The target is a nucleoside phosphorylase domain-containing protein.

Target sequence: MHLTGTVTPDRPLLVVALPEEAAYLGDGLPVLLTGMGKLNAAAALATLLASGPRPAGVVNLGTAGALRPGLGGTHEVGRVLQHDLDTPLLEQLTGRPLDGPIDLGPAGPVLATGDRFVSADAERDALARRADLVDMEGYALATVARRAQLPVRLVKHVSDEAGDDAARSWRESVDDCARLLADWARTHLG

Starting binder sequence: SANDEFYGKLDAIETSDPEILARIAEIRRFIEENAGLAGDERYQAIVRALLYRLYLEPLDRALEAR

The predicted pose of the binder on its target:
Amino acid sequence: MHLTGTVTPDRPLLVVALPEEAAYLGDGLPVLLTGMGKLNAAAALATLLASGPRPAGVVNLGTAGALRPGLGGTHEVGRVLQHDLDTPLLEQLTGRPLDGPIDLGPAGPVLATGDRFVSADAERDALARRADLVDMEGYALATVARRAQLPVRLVKHVSDEAGDDAARSWRESVDDCARLLADWARTHLG
Amino acid sequence: SANDEFYGKLDAIETSDPEILARIAEIRRFIEENAGLAGDERYQAIVRALLYRLYLEPLDRALEAR
């Protein structure tokens, strides 16, 4: 994990998976780079919050795949779920219930989080029954923030349509997505 | 390998809490006992979920101390 800036109780902490997504955030707010996936995201944020000063809240900024047509742009997530967890088996192995979907407050899209980059039309179509957007970190970050009793916002900019062309679309658009995420942060957090 | 990543995650947890140390040892044994499944995607997902929950425990301890 990599933290730039200083966490203070009067400012949000920006949490981003990849340096490419954070490229234009500047130095006005602290930024935590976590790496991709639920484990890397949770490990970075939980470790920081366990040992250091608390921010005013957590704001996740990142890219997402659109599971339905017409969902371009920047979105603040209304509800987040994880789509790749074998909940009954893990409850059996750990002896503890696992958390379900998390309502974040705003009226906004449903985000599905999983540890794979979704890039197949069939997987996208199956997930569209449950969610509007797909990512790799949002659920883990919301879980950690809620457990730490911090406000959390998940803000995703659509980089691809989560289908057969998703990887190419992400590579071609991620720099523009980073600029638009930075614009969102200046407008709504500045 | 995926197991090398998992061992790295376990080794990175700095704690003296005996309950957390016991959980680390349990997860390490689970990985060792299932070494033949190292390439299996369902096995890998289970280990990631166990490690994910483990990383929440130091935070829970810090919150309880307040």

All structures and outcomes here are computed rather than measured, with each effect drawn from a comparison of modelled complexes.

What does I31V+R42D+R53E do to the starting binder, the first template?

Prediction: The set is predicted to be harmless but no real gain, so the template stays. On binder helix 3, Glu53 turns a like-charge encounter with target Arg96 into a salt bridge, while Asp42 gives up the bridge Arg42 makes to target Asp86. These effects may cancel. Binder position 31, on helix 2, has no lasting target contact either way.

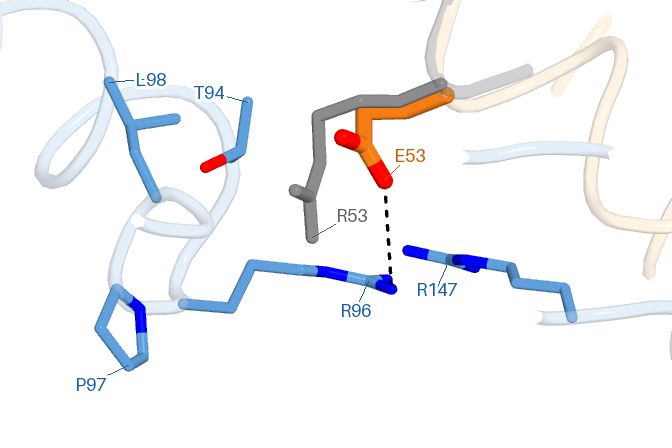
R53E near target Arg96 and Leu98, with the old side chain gray, the new one orange and target residues blue. Only one of the repeated predictions is pictured each time, with dashes for its possible hydrogen bonds; only those that persist from model to model count as bonds in the text.

How does Y52W+L59I compare with the template?

Prediction: This candidate is predicted to bind worse and is dropped. On the template's helix 3, Tyr52 rests against target Ala42 and Ala140 and hydrogen-bonds to Thr143, while binder Leu59 meets target Ala46, Leu49, Ala50 and Ala148. Tryptophan is bulkier and lacks the hydroxyl, and isoleucine branches closer to the backbone. Either might spoil the fit, but the candidate cannot be placed reliably on the target.

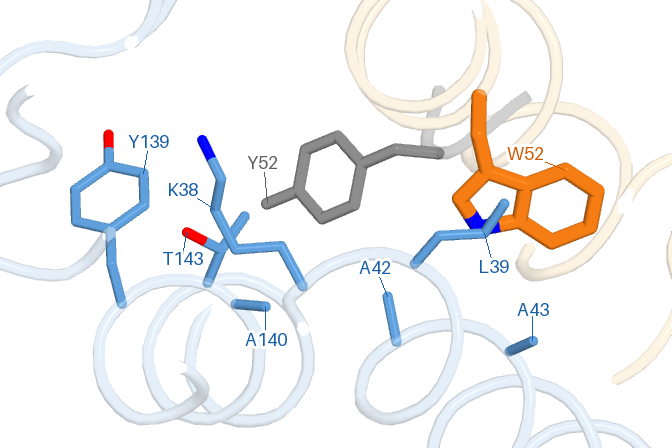
Y52W laid onto the template's pose, among target Ala42, Ala140 and Thr143.

What follows from A49F+L56Y?

Prediction: The pair is expected to hurt, and the template stands. Binder Ala49 touches target Leu90, and binder Leu56 lies against target Arg147. Two added rings may crowd this face of helix 3, though the new binding arrangement is too uncertain to show it.

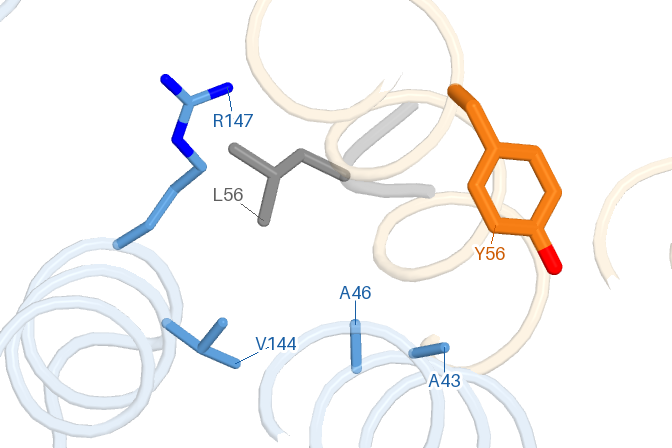
L56Y overlaid on the template's pose, near target Val144 and Arg147.

How does I46W+R48H+A62I fare?

Prediction: It comes out behind and is set aside. In the template, Ile46 contacts target Leu89, Arg48 grazes target Leu39 and Asp115, and Ala62 meets target Ala50. The candidate enlarges two of these helix 3 side chains and largely removes the charge of the other. Its placement is unreliable, leaving the cause open.

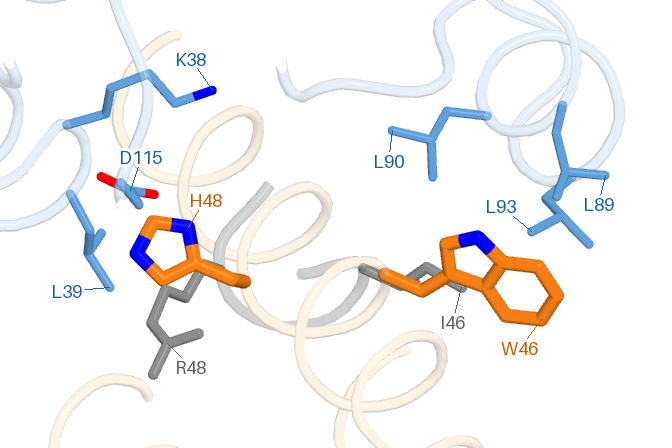
I46W and R48H, with target Leu39, Leu89 and Asp115.

What is the effect of R42E+I46A?

Prediction: Together they are predicted to be harmful, so the template is unchanged. Glutamate puts a negative charge where binder Arg42 pairs with target Asp86, and alanine trims the side chain that reaches target Leu89. Losing both contacts could explain the result, but there is no dependable model of this complex.

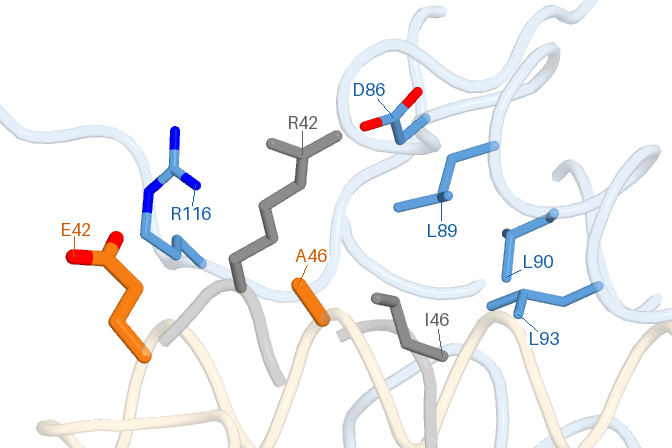
R42E and I46A laid onto the template's pose, near target Asp86 and Leu89.

What happens with K9F+I46A?

Prediction: This candidate is predicted to bind better and becomes the template. On binder helix 1, Lys9 touches target Leu39 and hydrogen-bonds to Asn40. Phe9 gives up that bond but covers both target Leu39 and Ala43, a nonpolar patch that plausibly suits a ring.

Binder Ala46 only brushes target Leu90 and Leu93. Elsewhere, Phe30 on binder helix 2 gains contact with target Leu93, and binder Arg53 stops leaning on target Arg96 and Leu98. Since I46A also appears in the previous candidate, K9F is a tempting explanation, but neither replacement is tested alone.

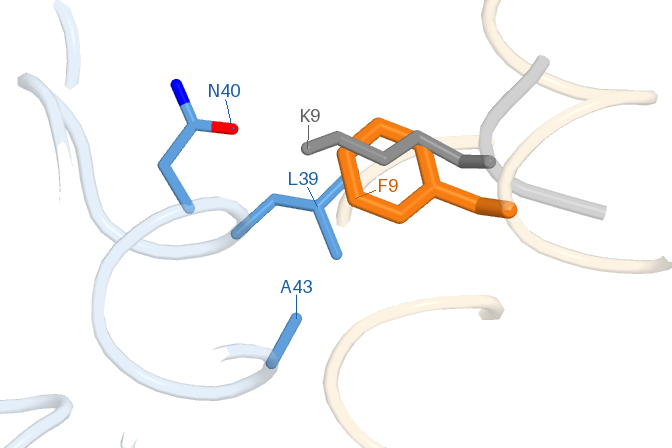
K9F beside target Leu39, Asn40 and Ala43.

Where does F9L+E57K stand against this template?

Prediction: It is predicted to bind far more weakly and is discarded. Leucine keeps binder position 9 nonpolar but removes the ring lying on target Leu39 and Ala43. Binder Glu57 has no regular target partner, although reversing its charge could matter indirectly. With no trustworthy pose, the contacts cannot account for so large a loss.

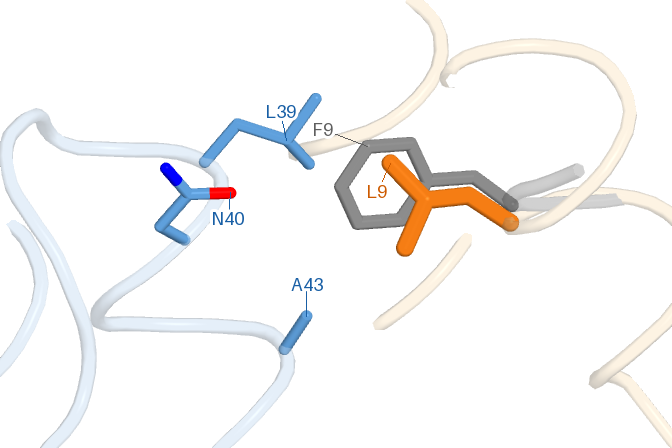
F9L next to target Leu39, Asn40 and Ala43.

What comes of Y55Q+L56I+E57G?

Prediction: The trio is expected to hurt badly and is not kept. In the template, Tyr55 covers target Ala43 and Leu56 meets target Arg147, while Glu57 lacks a consistent contact. The candidate has no clear placement, but losing a ring, changing a branch point and adding flexible glycine could disturb both the packing and helix 3 itself.

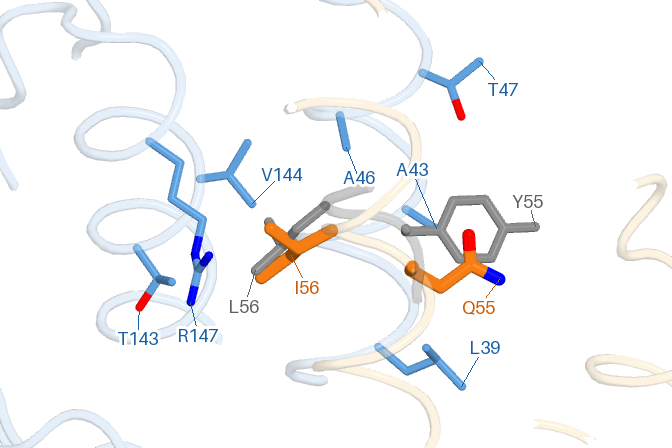
Y55Q and L56I, with target Ala43, Val144 and Arg147.

How does the binder respond to R48L+A49M+Y52R?

Prediction: It is predicted to bind worse, so the template holds. Binder Arg48 and Ala49 contact target Leu39 and Leu90 respectively, and binder Tyr52 nestles against target Ala42, Ala140 and Thr143. Arginine would bring a charge into that mostly nonpolar site. This is only a possible cause, given the accompanying replacements and an unresolved pose.

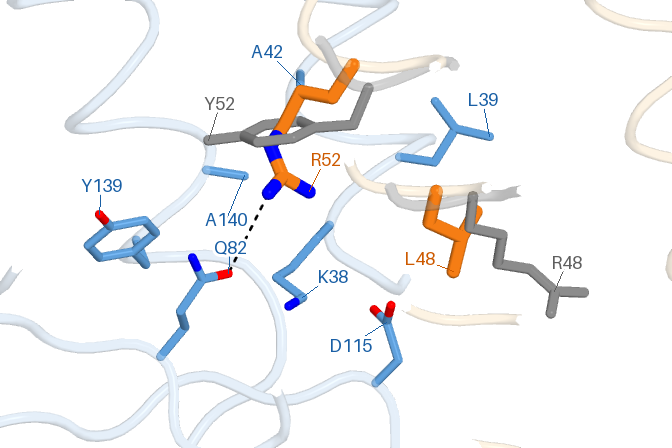
Y52R and R48L near target Leu39, Ala42, Asp115 and Ala140.

What does F9K+A46I+R53E do?

Prediction: The candidate comes out behind and is dropped. Binder Lys9 regains its hydrogen bond to target Asn40, and binder Ile46 returns to target Leu89. However, position 9 no longer reaches target Ala43, and binder Phe30 leaves target Leu93. Binder Glu53 merely skims target Thr94, Arg96 and Leu98, forming no salt bridge this time. The reversal supports the value of Phe9 and Ala46 as a pair, though R53E may contribute.

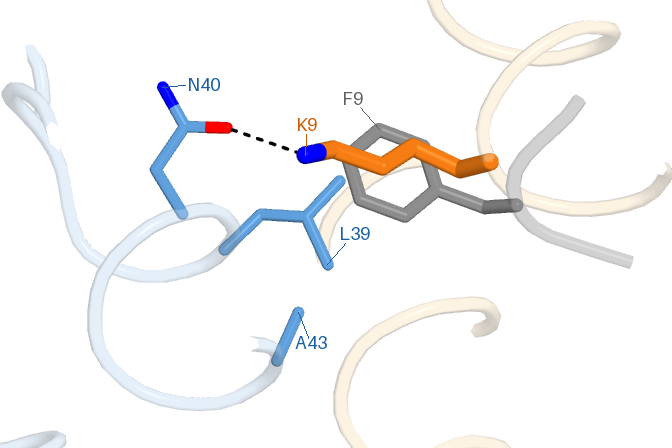
F9K alongside target Leu39, Asn40 and Ala43.

How does R42D+A49D+E64A compare?

Prediction: These replacements are expected to help, and all enter the template. Binder Asp49 touches target Leu85 as well as the Leu90 that alanine reaches. Binder Arg42 only grazes target Asp86 and Leu89 by now, so Asp42 may sacrifice little, and binder position 64 has no persistent contact either way. Binder Ala46 settles onto target Leu90, while binder Ala62 loses target Ala50. Aspartate is an unusual partner for leucines, so the gain may reflect a shift in seating more than matched chemistry.

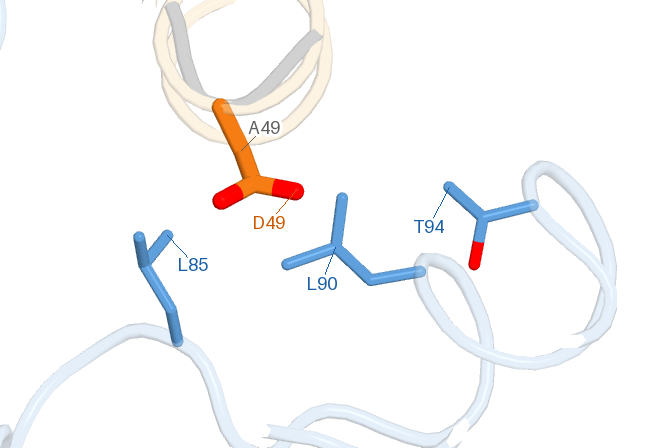
A49D with target Leu85, Leu90 and Thr94.

What is the result of F30L+D60Q?

Prediction: The binder is predicted to bind more weakly, and neither replacement is kept. Its Leu30 still touches target Leu93, but Gln60 makes a hydrogen bond to target Arg147 where Asp60 makes a salt bridge. New contacts, from binder Leu50 to target Thr94 and binder Leu59 to target Ala46, apparently fail to offset the lost charge pair, the lost ring or both.

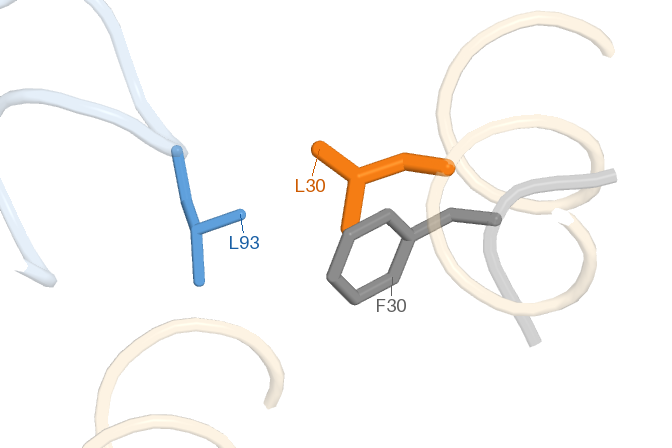
F30L beside target Leu93.

How does A46F+R48M fare?

Prediction: This pair is predicted to be very harmful, leaving the template as it is. Binder Ala46 already touches target Leu90, so phenylalanine may lack room. Methionine removes the charge of binder Arg48, which lightly contacts target Leu39 and Asp115. The modelled complex is too uncertain to confirm either explanation.

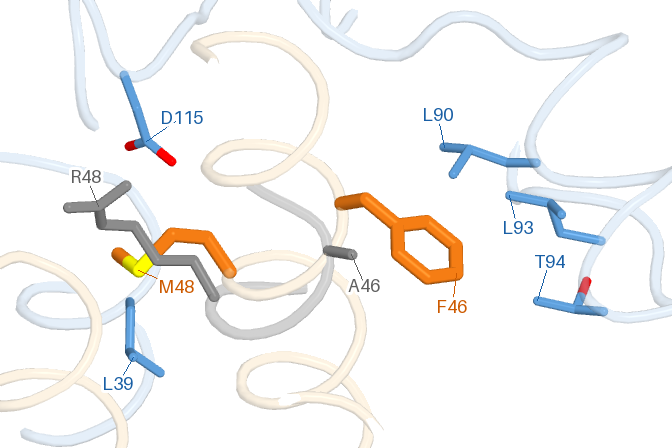
A46F and R48M among target Leu39, Leu90, Leu93 and Asp115.

What happens with I31V+E33D+P58H?

Prediction: The candidate is predicted to bind far more tightly and becomes the template. Binder positions 31 and 33, on helix 2, have no sustained target contact before or after. His58 just reaches target Ala50, whereas Pro58 has no regular partner. These direct contacts do not explain the gain.

Elsewhere on helix 3, binder Arg48, Arg53 and Leu56 gain packing against target Leu39, Arg96 and Thr143 respectively. Proline interrupts a helix's backbone hydrogen bonds, so removing it may let helix 3 sit better, although P58H is not tested alone.

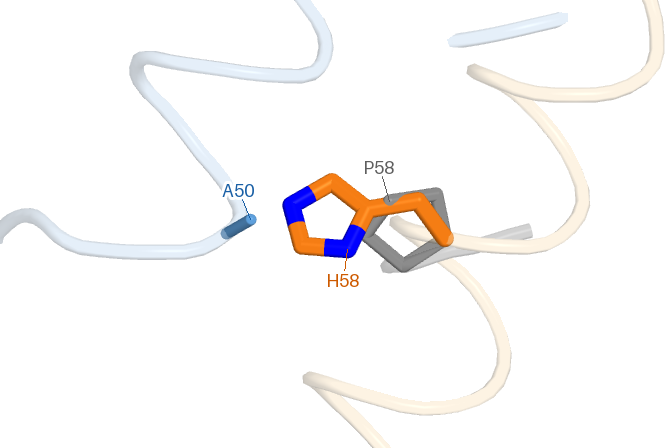
P58H near target Ala50.

What follows from F9A+D49T?

Prediction: The pair is expected to hurt and is set aside. Binder Ala9 loses the contacts Phe9 makes with target Leu39 and Ala43. Binder Thr49 keeps target Leu85 and adds Leu90, and binder Leu50 and Tyr55 pick up target Leu93 and Leu39 respectively. Meanwhile, binder Phe30 and Arg53 lose their packing against target Leu93 and Arg96. The missing ring is a plausible cause, since every candidate that removes Phe9 falls behind, though always with other replacements present.

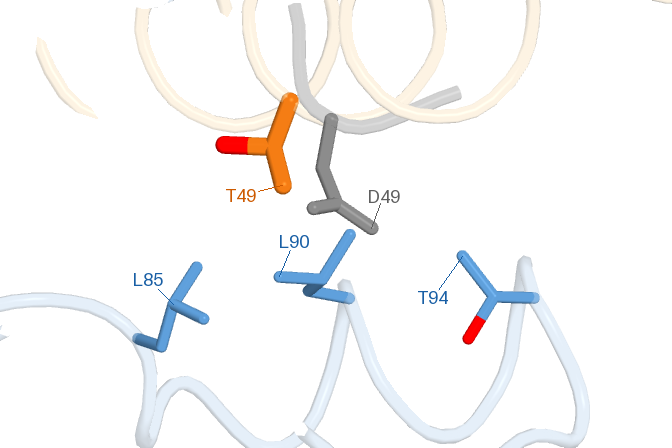
D49T next to target Leu85, Leu90 and Thr94.

What is the effect of F30W+A46M?

Prediction: The candidate comes out about level, so the template is retained. Binder Trp30 loses phenylalanine's contact with target Leu93, while binder Met46 keeps target Leu93 but not Leu89. Binder Arg53 and Leu56 also lose packing against target Arg96 and Val144 respectively. The contacts do not show why these losses cost so little.

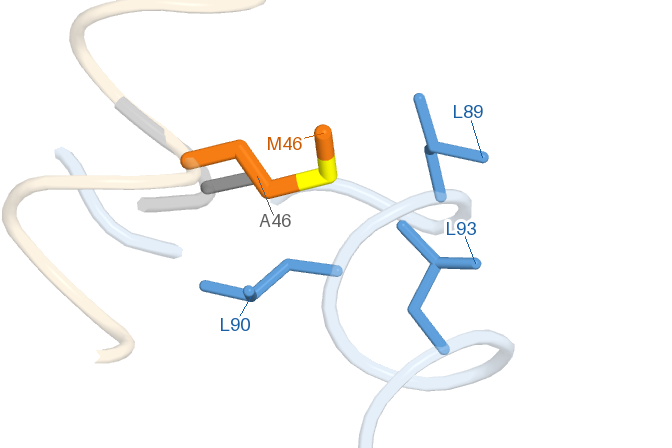
A46M with target Leu89, Leu90 and Leu93.

The best design overall carries K9F+I31V+E33D+R42D+I46A+A49D+P58H+E64A. It is predicted to bind far better than the starting binder, and its interface is modelled with confidence.

Final binder sequence: SANDEFYGFLDAIETSDPEILARIAEIRRFVEDNAGLAGDEDYQAAVRDLLYRLYLEHLDRALAAR

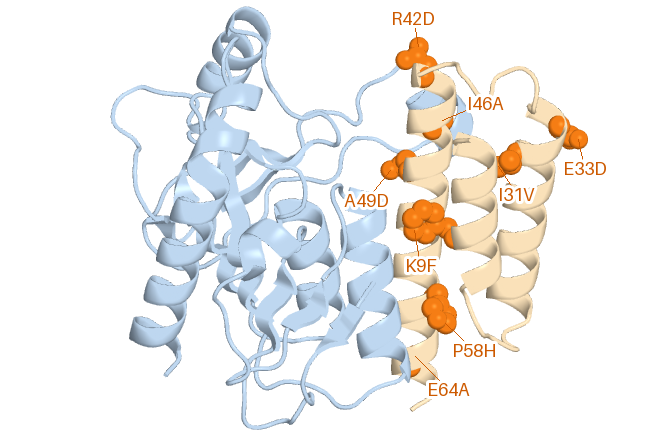
The final complex, with the target pale blue, the binder pale orange and side chains that differ from the start as orange spheres.

The predictions favor a binder that lays a largely nonpolar face of helix 3 along this target. Binder Arg48 and Leu51 meet target Leu39, the Tyr52 ring sits on target Ala42 and Ala140, and the Tyr55 ring covers target Ala43. Binder leucines 56, 59 and 63 contact the target helices around Ala50 and Val144. From the other binder helices, phenylalanine is favored at position 9, over target Leu39 and Ala43, while the case for Phe30 on target Leu93 is weaker.

The favored design also has a small Ala46 against target Leu89 and Leu93, aspartates at 42 and 49 against target Leu89 and Leu85, and no proline at 58. Salt bridges join binder Asp60 to target Arg147 and binder Arg53 to target Asp99.

Because the replacements come in groups, advice on any single binder position is tentative. The predictions lean against removing the ring at 9, replacing Tyr52, Tyr55 or Leu56, neutralizing Asp60, putting glycine into helix 3, or placing bulky aromatic side chains at 46 or 49.